# Recognizing a helical surface of dihydroneopterin aldolase with a nanobody

This site on dihydroneopterin aldolase from Pseudomonadota is largely nonpolar. Its helices and adjoining loop mix alanine and glycine with larger hydrophobic residues and an aspartate. Such a surface offers few side chains for hydrogen bonding, so the chemical problem is how to cover it closely without crowding it or stranding polar groups.

Target sequence: MADYTTILDGLEVAMRLGIHPHEAAPQRVRLSVWMTVDYADPPSADAIDEVLDYDFLRDGILAMAAGPGFALQETLVEAIAALCLADPRVRQVRVRSLKPDVYPDAAVGCEIVRTR

Starting nanobody: QVQLQESGGGLVAAGGSLRLSCAASGNLSRMLVAGWYRQAPGKERELVASILLNVLTEYADSVKGRFTISRDNAKNTVYLAMASLKPEDTAVYYCAAAGPSGVKTNYLEEEAYNYWGQGTQVTVSS

This is the structural model for those sequences.
Amino acid sequence: MADYTTILDGLEVAMRLGIHPHEAAPQRVRLSVWMTVDYADPPSADAIDEVLDYDFLRDGILAMAAGPGFALQETLVEAIAALCLADPRVRQVRVRSLKPDVYPDAAVGCEIVRTR
Amino acid sequence: QVQLQESGGGLVAAGGSLRLSCAASGNLSRMLVAGWYRQAPGKERELVASILLNVLTEYADSVKGRFTISRDNAKNTVYLAMASLKPEDTAVYYCAAAGPSGVKTNYLEEEAYNYWGQGTQVTVSS
Repeated sequence: MADYTTILDGLEVAMRLGIHPHEAAPQRVRLSVWMTVDYADPPSADAIDEVLDYDFLRDGILAMAAGPGFALQETLVEAIAALCLADPRVRQVRVRSLKPDVYPDAAVGCEIVRTR
Repeated sequence: QVQLQESGGGLVAAGGSLRLSCAASGNLSRMLVAGWYRQAPGKERELVASILLNVLTEYADSVKGRFTISRDNAKNTVYLAMASLKPEDTAVYYCAAAGPSGVKTNYLEEEAYNYWGQGTQVTVSS
């Protein structure tokens, strides 16, 4: 068993996120994803089909950001986790969402871990 | 290049059910969004349902609770399960899909969709 963590770290998007009136406009959101992937053996060929496709994850998140938005950060991180877990090789996913602009001295966010 | 072909349309009595299928000739898994549109005679084409990445679904208010969109990337197919059909559901139903370049705009908008099927007729009799 080979157990790798695939990381998309610090992807910044603009999206509608939140229930408060001042949150109706797109906000800066910083997203990070850690996927624990179980390969039967370490990749033996240098080929994309042996490992996860980071472009599809990034493109999926960008599509979510271009859409109508989310009321809750929890709903957003659950959607990203579900996207990752759609690949049967992913055994565990950690997703973190941060709003860096809520406070001048702190970011606020939500993080989940989901296991297959 | 992706080509889409719908099937499963036909004549059904009011209250009945149909399942539409949309077979893709390309790799559907590379399409971020898939959806169903419909056009009744003399009307503009309207969104019926969309599915982003097997994760997020949206439905027109007129079909919510009665229709279910799904996609099976392994079978390269998008489905629309239609229940409790009404005469007002009579239309040509079109399958549509969009890849990353198309979804740079809001994927609920028709302009986001780059690939379209030829359509399948659904007729609901009173």

All structures and outcomes here are computed predictions, and no binding has been measured. Numbering is sequential along each chain and follows no antibody scheme.

Initially, the binder's CDR1 rests against target Phe56 and Asp59, CDR2 spans the helices, and CDR3 reaches the loop at target Gly67 and Pro68. Each candidate makes replacements in the reference, the best design so far, and is compared with it.

## 1. p.Leu52Arg and p.Asn106Gln

This candidate is far inferior by the score. In the reference, CDR2 Leu52 lies against target Ala63 and Met64, while CDR3 Asn106 skims target Ala66, Gly67 and Pro68. The candidate has no reliable placement. A charge on that nonpolar patch may be costly, but either replacement could be responsible.

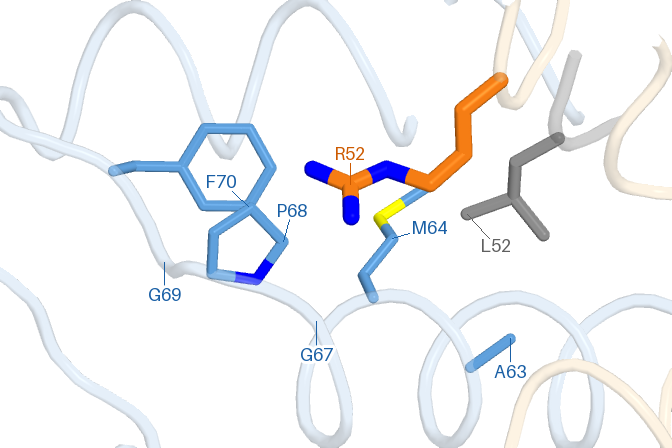
Binder p.Leu52Arg near target Ala63, Met64 and Phe70, with the old side chain gray, the new one orange and target residues blue. Dashes in these pictures mark polar contacts in a single prediction; the description keeps to bonds found in a majority of the models.

## 2. p.Leu52Met and p.Asn106Phe

By the score, this pair is greatly inferior. Methionine keeps the hydrophobic character suited to target Ala63 and Met64, while phenylalanine puts a large ring where a small amide grazed the target loop. Without a dependable model of the complex, their effects cannot be separated.

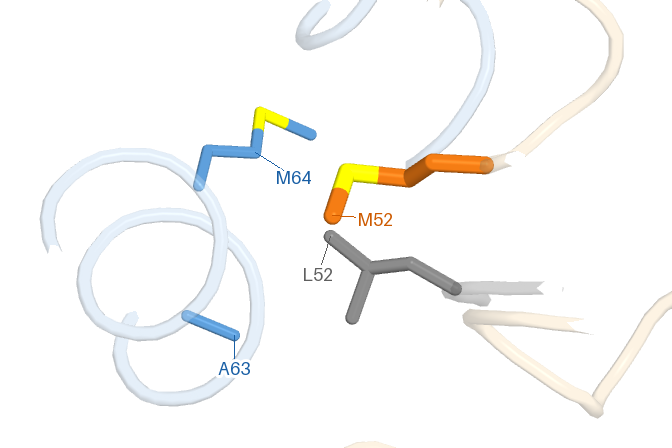
Binder p.Leu52Met beside target Ala63 and Met64.

## 3. p.Leu32Val and p.Asn106Ser

The result is far inferior, and its position on the target is uncertain. Valine shortens the CDR1 side chain that meets target Phe56 and Asp59, and serine shortens binder residue 106. All three candidates so far remove Asn106, suggesting that it matters more than its light contact implies, although it never changes alone.

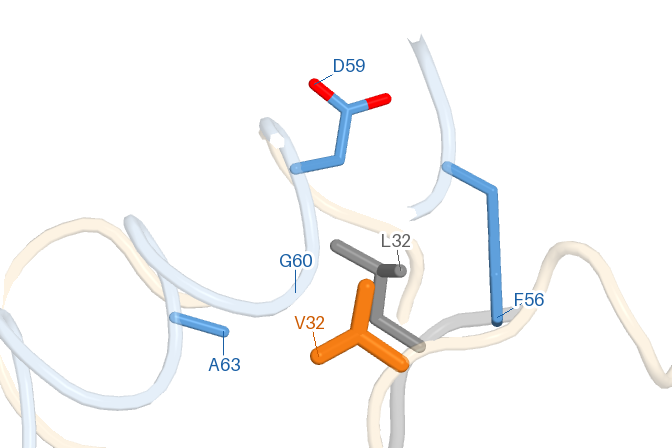
Binder p.Leu32Val with target Phe56, Asp59, Gly60 and Ala63.

## 4. p.Leu52Gly and p.Leu56Val

Together these are markedly inferior by the score. Glycine removes the side chain covering target Ala63 and Met64, and valine trims the CDR2 leucine touching target Phe70. Lost nonpolar coverage is a plausible cause, though no trustworthy arrangement emerges to confirm it.

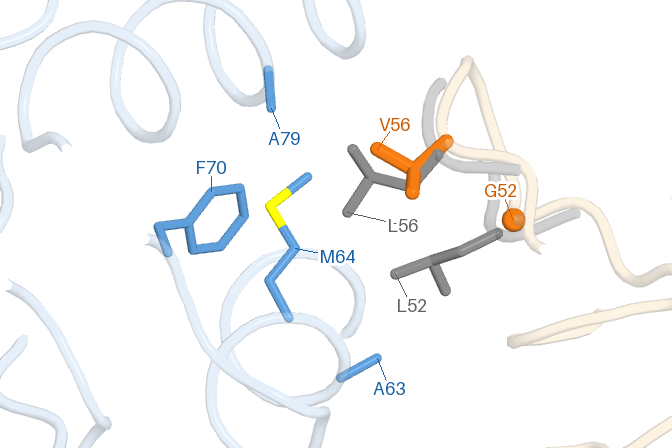
Binder p.Leu52Gly and p.Leu56Val, laid onto the reference pose, near target Ala63, Met64, Phe70 and Ala79.

## 5. p.Leu52Ile and p.Leu108Ile

The score rates this candidate far inferior. Isoleucine matches leucine in size but branches closer to the backbone. That shape may fit poorly at target Ala63 and Met64, or where CDR3 Leu108 meets target Pro68. The complex is unresolved, and the starting design remains the reference.

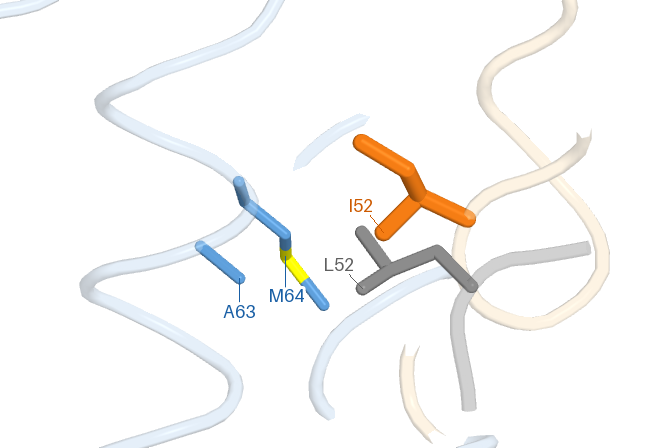
Binder p.Leu52Ile beside target Ala63 and Met64.

## 6. p.Val55Ile and p.Tyr107Met

This candidate is about level with the reference and is not adopted. In CDR2, Ile55 keeps valine's contacts with target Ala79 and Ala82 and adds Glu78. In CDR3, Met107 only brushes target Gly67 and Pro68, where tyrosine sat firmly. The binder shifts: its Arg30 gains target Phe56, while its Leu32 loses Phe56 and Asp59. Gains and losses may cancel.

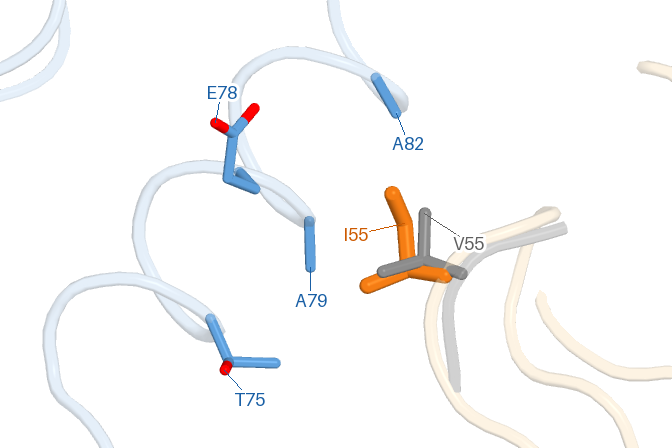
Binder p.Val55Ile near target Glu78, Ala79 and Ala82, with the old binder laid onto the new pose.

## 7. p.Gly102Asn and p.Thr105Tyr

These CDR3 replacements are superior by the score, and the candidate becomes the reference. Binder residue 102 has no persistent target contact before or after, and Tyr105 grazes target Ala66 as threonine did. Elsewhere, binder Val103 gains target Leu62 and binder Leu53 loses target Gly60. Direct contacts do not explain the gain; a change in loop conformation might.

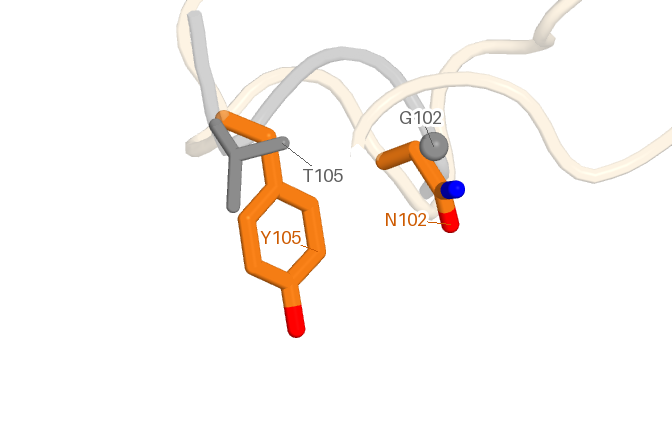
Binder p.Thr105Tyr and p.Gly102Asn, with no target residue close enough to draw.

## 8. p.Val103Ile and p.Tyr105Thr

The score is essentially unchanged, so the reference stands. Binder Ile103 extends valine's contact with target Leu62 to Asp59 and Ala63, and the restored Thr105 still skims target Ala66. Either Tyr105 is dispensable or the larger isoleucine offsets its removal.

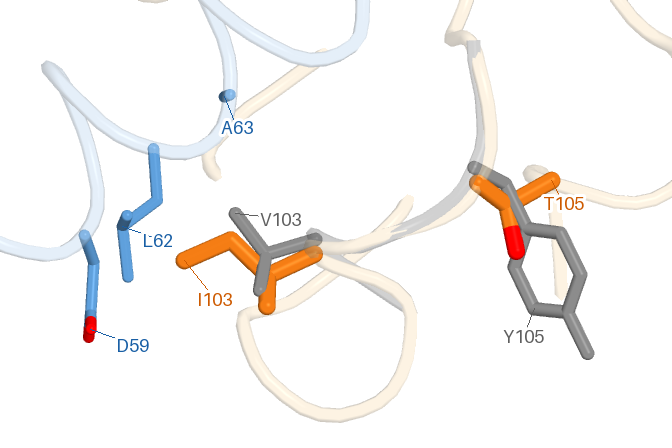
Binder p.Val103Ile and p.Tyr105Thr, with target Asp59, Leu62 and Ala63.

## 9. p.Leu56Pro and p.Leu108Pro

This pair proves far inferior, with no credible binding geometry. Binder Leu56 now covers target Met64, Phe70 and Ala79, and binder Leu108 covers target Pro68. Proline has less reach, restricts the backbone and lacks an amide hydrogen, so both contact and loop shape may suffer.

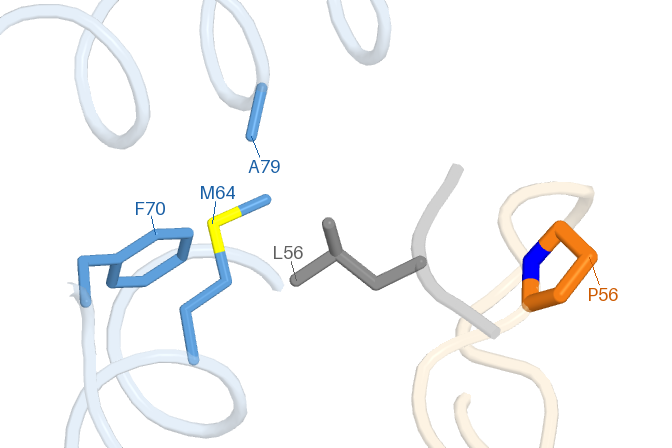
Binder p.Leu56Pro, laid onto the reference pose, near target Met64, Phe70 and Ala79.

## 10. p.Leu53Met and p.Tyr107His

By the score, the candidate is greatly inferior. CDR2 Met53 retains leucine's contacts with target Phe56 and Leu83. His107, smaller than tyrosine, only grazes target Ala63, Gly67 and Pro68, and binder Asn106 loses Gly67. Looser CDR3 contact may contribute, but Met107 also loosened it without a net penalty, so the explanation is incomplete.

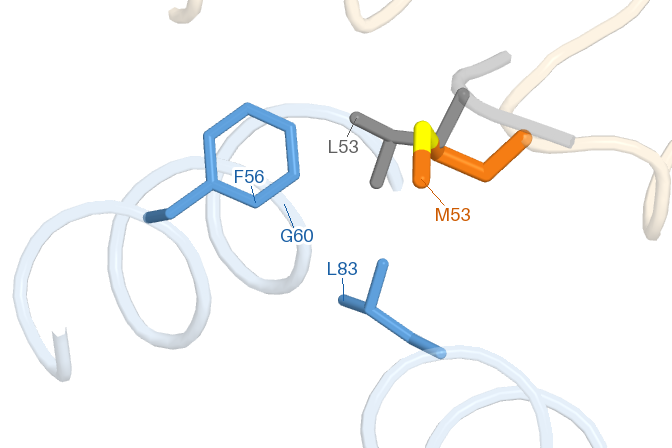
Binder p.Leu53Met with target Phe56, Gly60 and Leu83.

## 11. p.Ser29Met and p.Leu52Met

The outcome is inferior by the score. CDR1 Met29 loses serine's faint contact with target Phe56, while Met52 still lies against target Ala63 and Met64. The binder shifts, its Leu32 and Leu53 both leave Phe56, and its Lys104 approaches the like-charged target Arg58. These changes may outweigh the new contacts, including binder Glu58 with target Pro68.

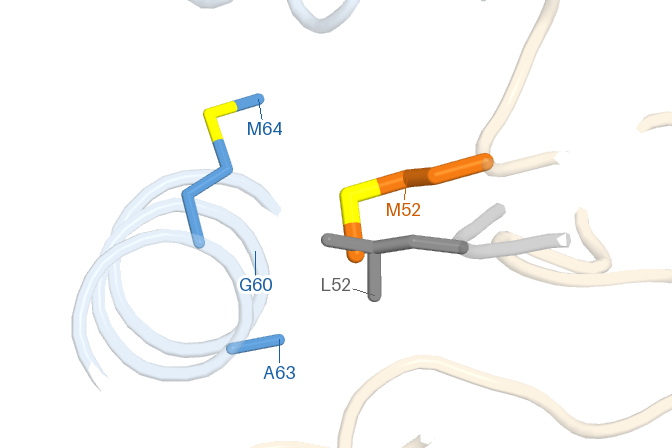
Binder p.Leu52Met with target Gly60, Ala63 and Met64.

## 12. p.Leu52Phe and p.Leu56Arg

This candidate is inferior to the reference. Binder Phe52 keeps target Ala63 and Met64. Binder Arg56 hydrogen-bonds to the backbone of target Gly69 and retains Phe70, but gives up Met64 and Ala79. Binder Leu32, Leu53 and Val55 also lose contacts. The hydrogen bond apparently does not repay the lost nonpolar coverage.

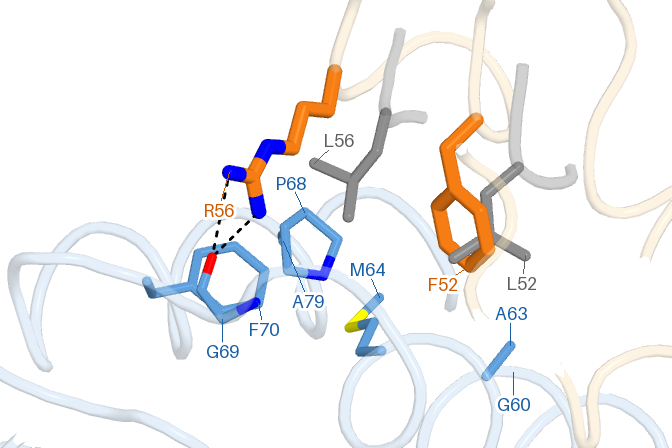
Binder p.Leu52Phe and p.Leu56Arg among target Ala63, Met64, Gly69, Phe70 and Ala79.

## 13. p.Leu53Pro and p.Val55Pro

The score finds this pair far inferior. In the reference, binder Leu53 meets target Phe56 and Leu83, and binder Val55 meets target Ala79, Ala82 and Leu83. Two nearby prolines may distort the CDR2 turn that presents these side chains, but the prediction is too uncertain to show it.

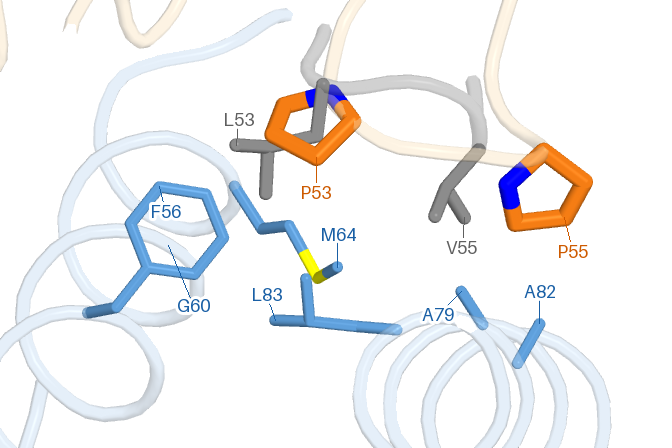
Binder p.Leu53Pro and p.Val55Pro, laid onto the reference pose, near target Phe56, Ala79, Ala82 and Leu83.

## 14. p.Ser29Glu and p.Ala98Met

Superior by the score, this candidate becomes the reference. Binder Glu29 skims target Phe56 as serine did. In CDR3, Met98 just reaches target Ala63, where alanine made no lasting contact. The longer side chain may fill space at the interface's edge, but so light a touch explains little, and neither replacement is tested alone.

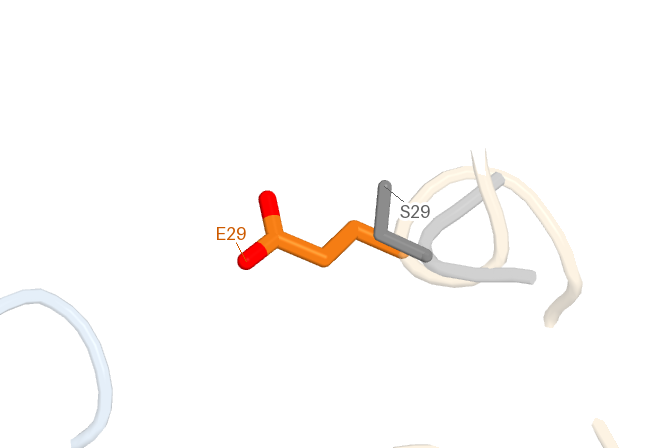
Binder p.Ser29Glu, with no target residue close enough to draw.

## 15. p.Arg30Phe and p.Tyr107Phe

These replacements are far inferior by the score and leave no reliable placement. In the reference, CDR1 Arg30 lies against target Phe56, and binder Tyr107 covers target Ala63, Gly67 and Pro68. One replacement removes a charge, the other a hydroxyl. Since the candidate with Met107 held level without that hydroxyl, losing Arg30 may be the greater cost.

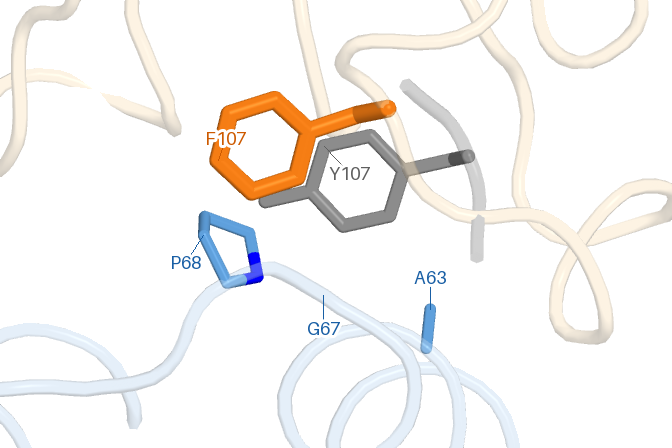
Binder p.Tyr107Phe beside target Ala63, Gly67 and Pro68.

## 16. p.Leu53Phe and p.Lys104Gly

The candidate is superior by the score and is carried forward. Binder Phe53 keeps target Leu83 and adds Gly60, whose lack of a side chain may leave room for a flat ring. Binder Gly104 grazes target Ala66 as lysine did, while binder Asn106 loses target Gly67. Removing lysine also changes charge and CDR3 flexibility, so the ring cannot take sole credit.

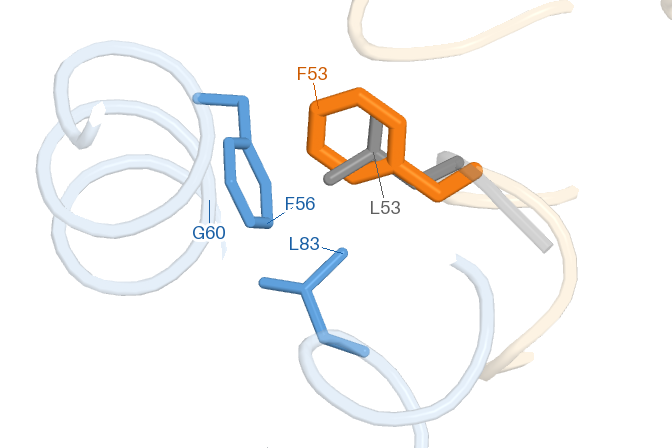
Binder p.Leu53Phe with target Phe56, Gly60 and Leu83.

## What this target wants from a binder

The best design overall is candidate 16, which combines p.Ser29Glu, p.Leu53Phe, p.Ala98Met, p.Gly102Asn, p.Lys104Gly and p.Thr105Tyr. It is far superior to the start by the score, and its predicted interface is moderately confident.

Final nanobody: QVQLQESGGGLVAAGGSLRLSCAASGNLERMLVAGWYRQAPGKERELVASILFNVLTEYADSVKGRFTISRDNAKNTVYLAMASLKPEDTAVYYCAAMGPSNVGYNYLEEEAYNYWGQGTQVTVSS

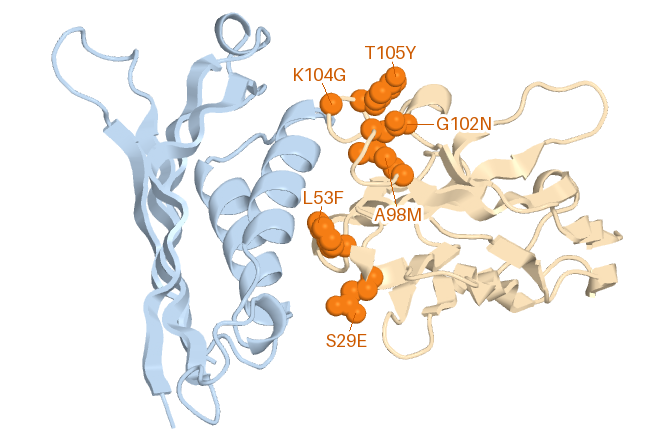
The final complex, with the target pale blue, the binder pale orange and side chains that differ from the start as orange spheres.

The predictions favor a hydrophobic CDR2 at the center: Leu52 on target Ala63 and Met64, aromatic Phe53 on target Gly60 and Leu83, compact Val55 on target Ala79, Ala82 and Leu83, and Leu56 on target Met64, Phe70 and Ala79. Around it, binder Leu32 meets target Asp59, and binder Val103 meets target Asp59 and Leu62. Binder Tyr107 and Leu108 cover the target loop at Pro68. Isoleucine appears tolerable at binder positions 55 and 103.

The predictions disfavor proline at contact positions, shortening the contacting leucines and putting arginine into the CDR2 patch. Every candidate that replaces binder Leu52, Asn106 or Arg30 is inferior, although replacements always come in pairs and individual blame is uncertain. The favored approach is to preserve the nonpolar center and its shape while varying the lightly engaged positions around it.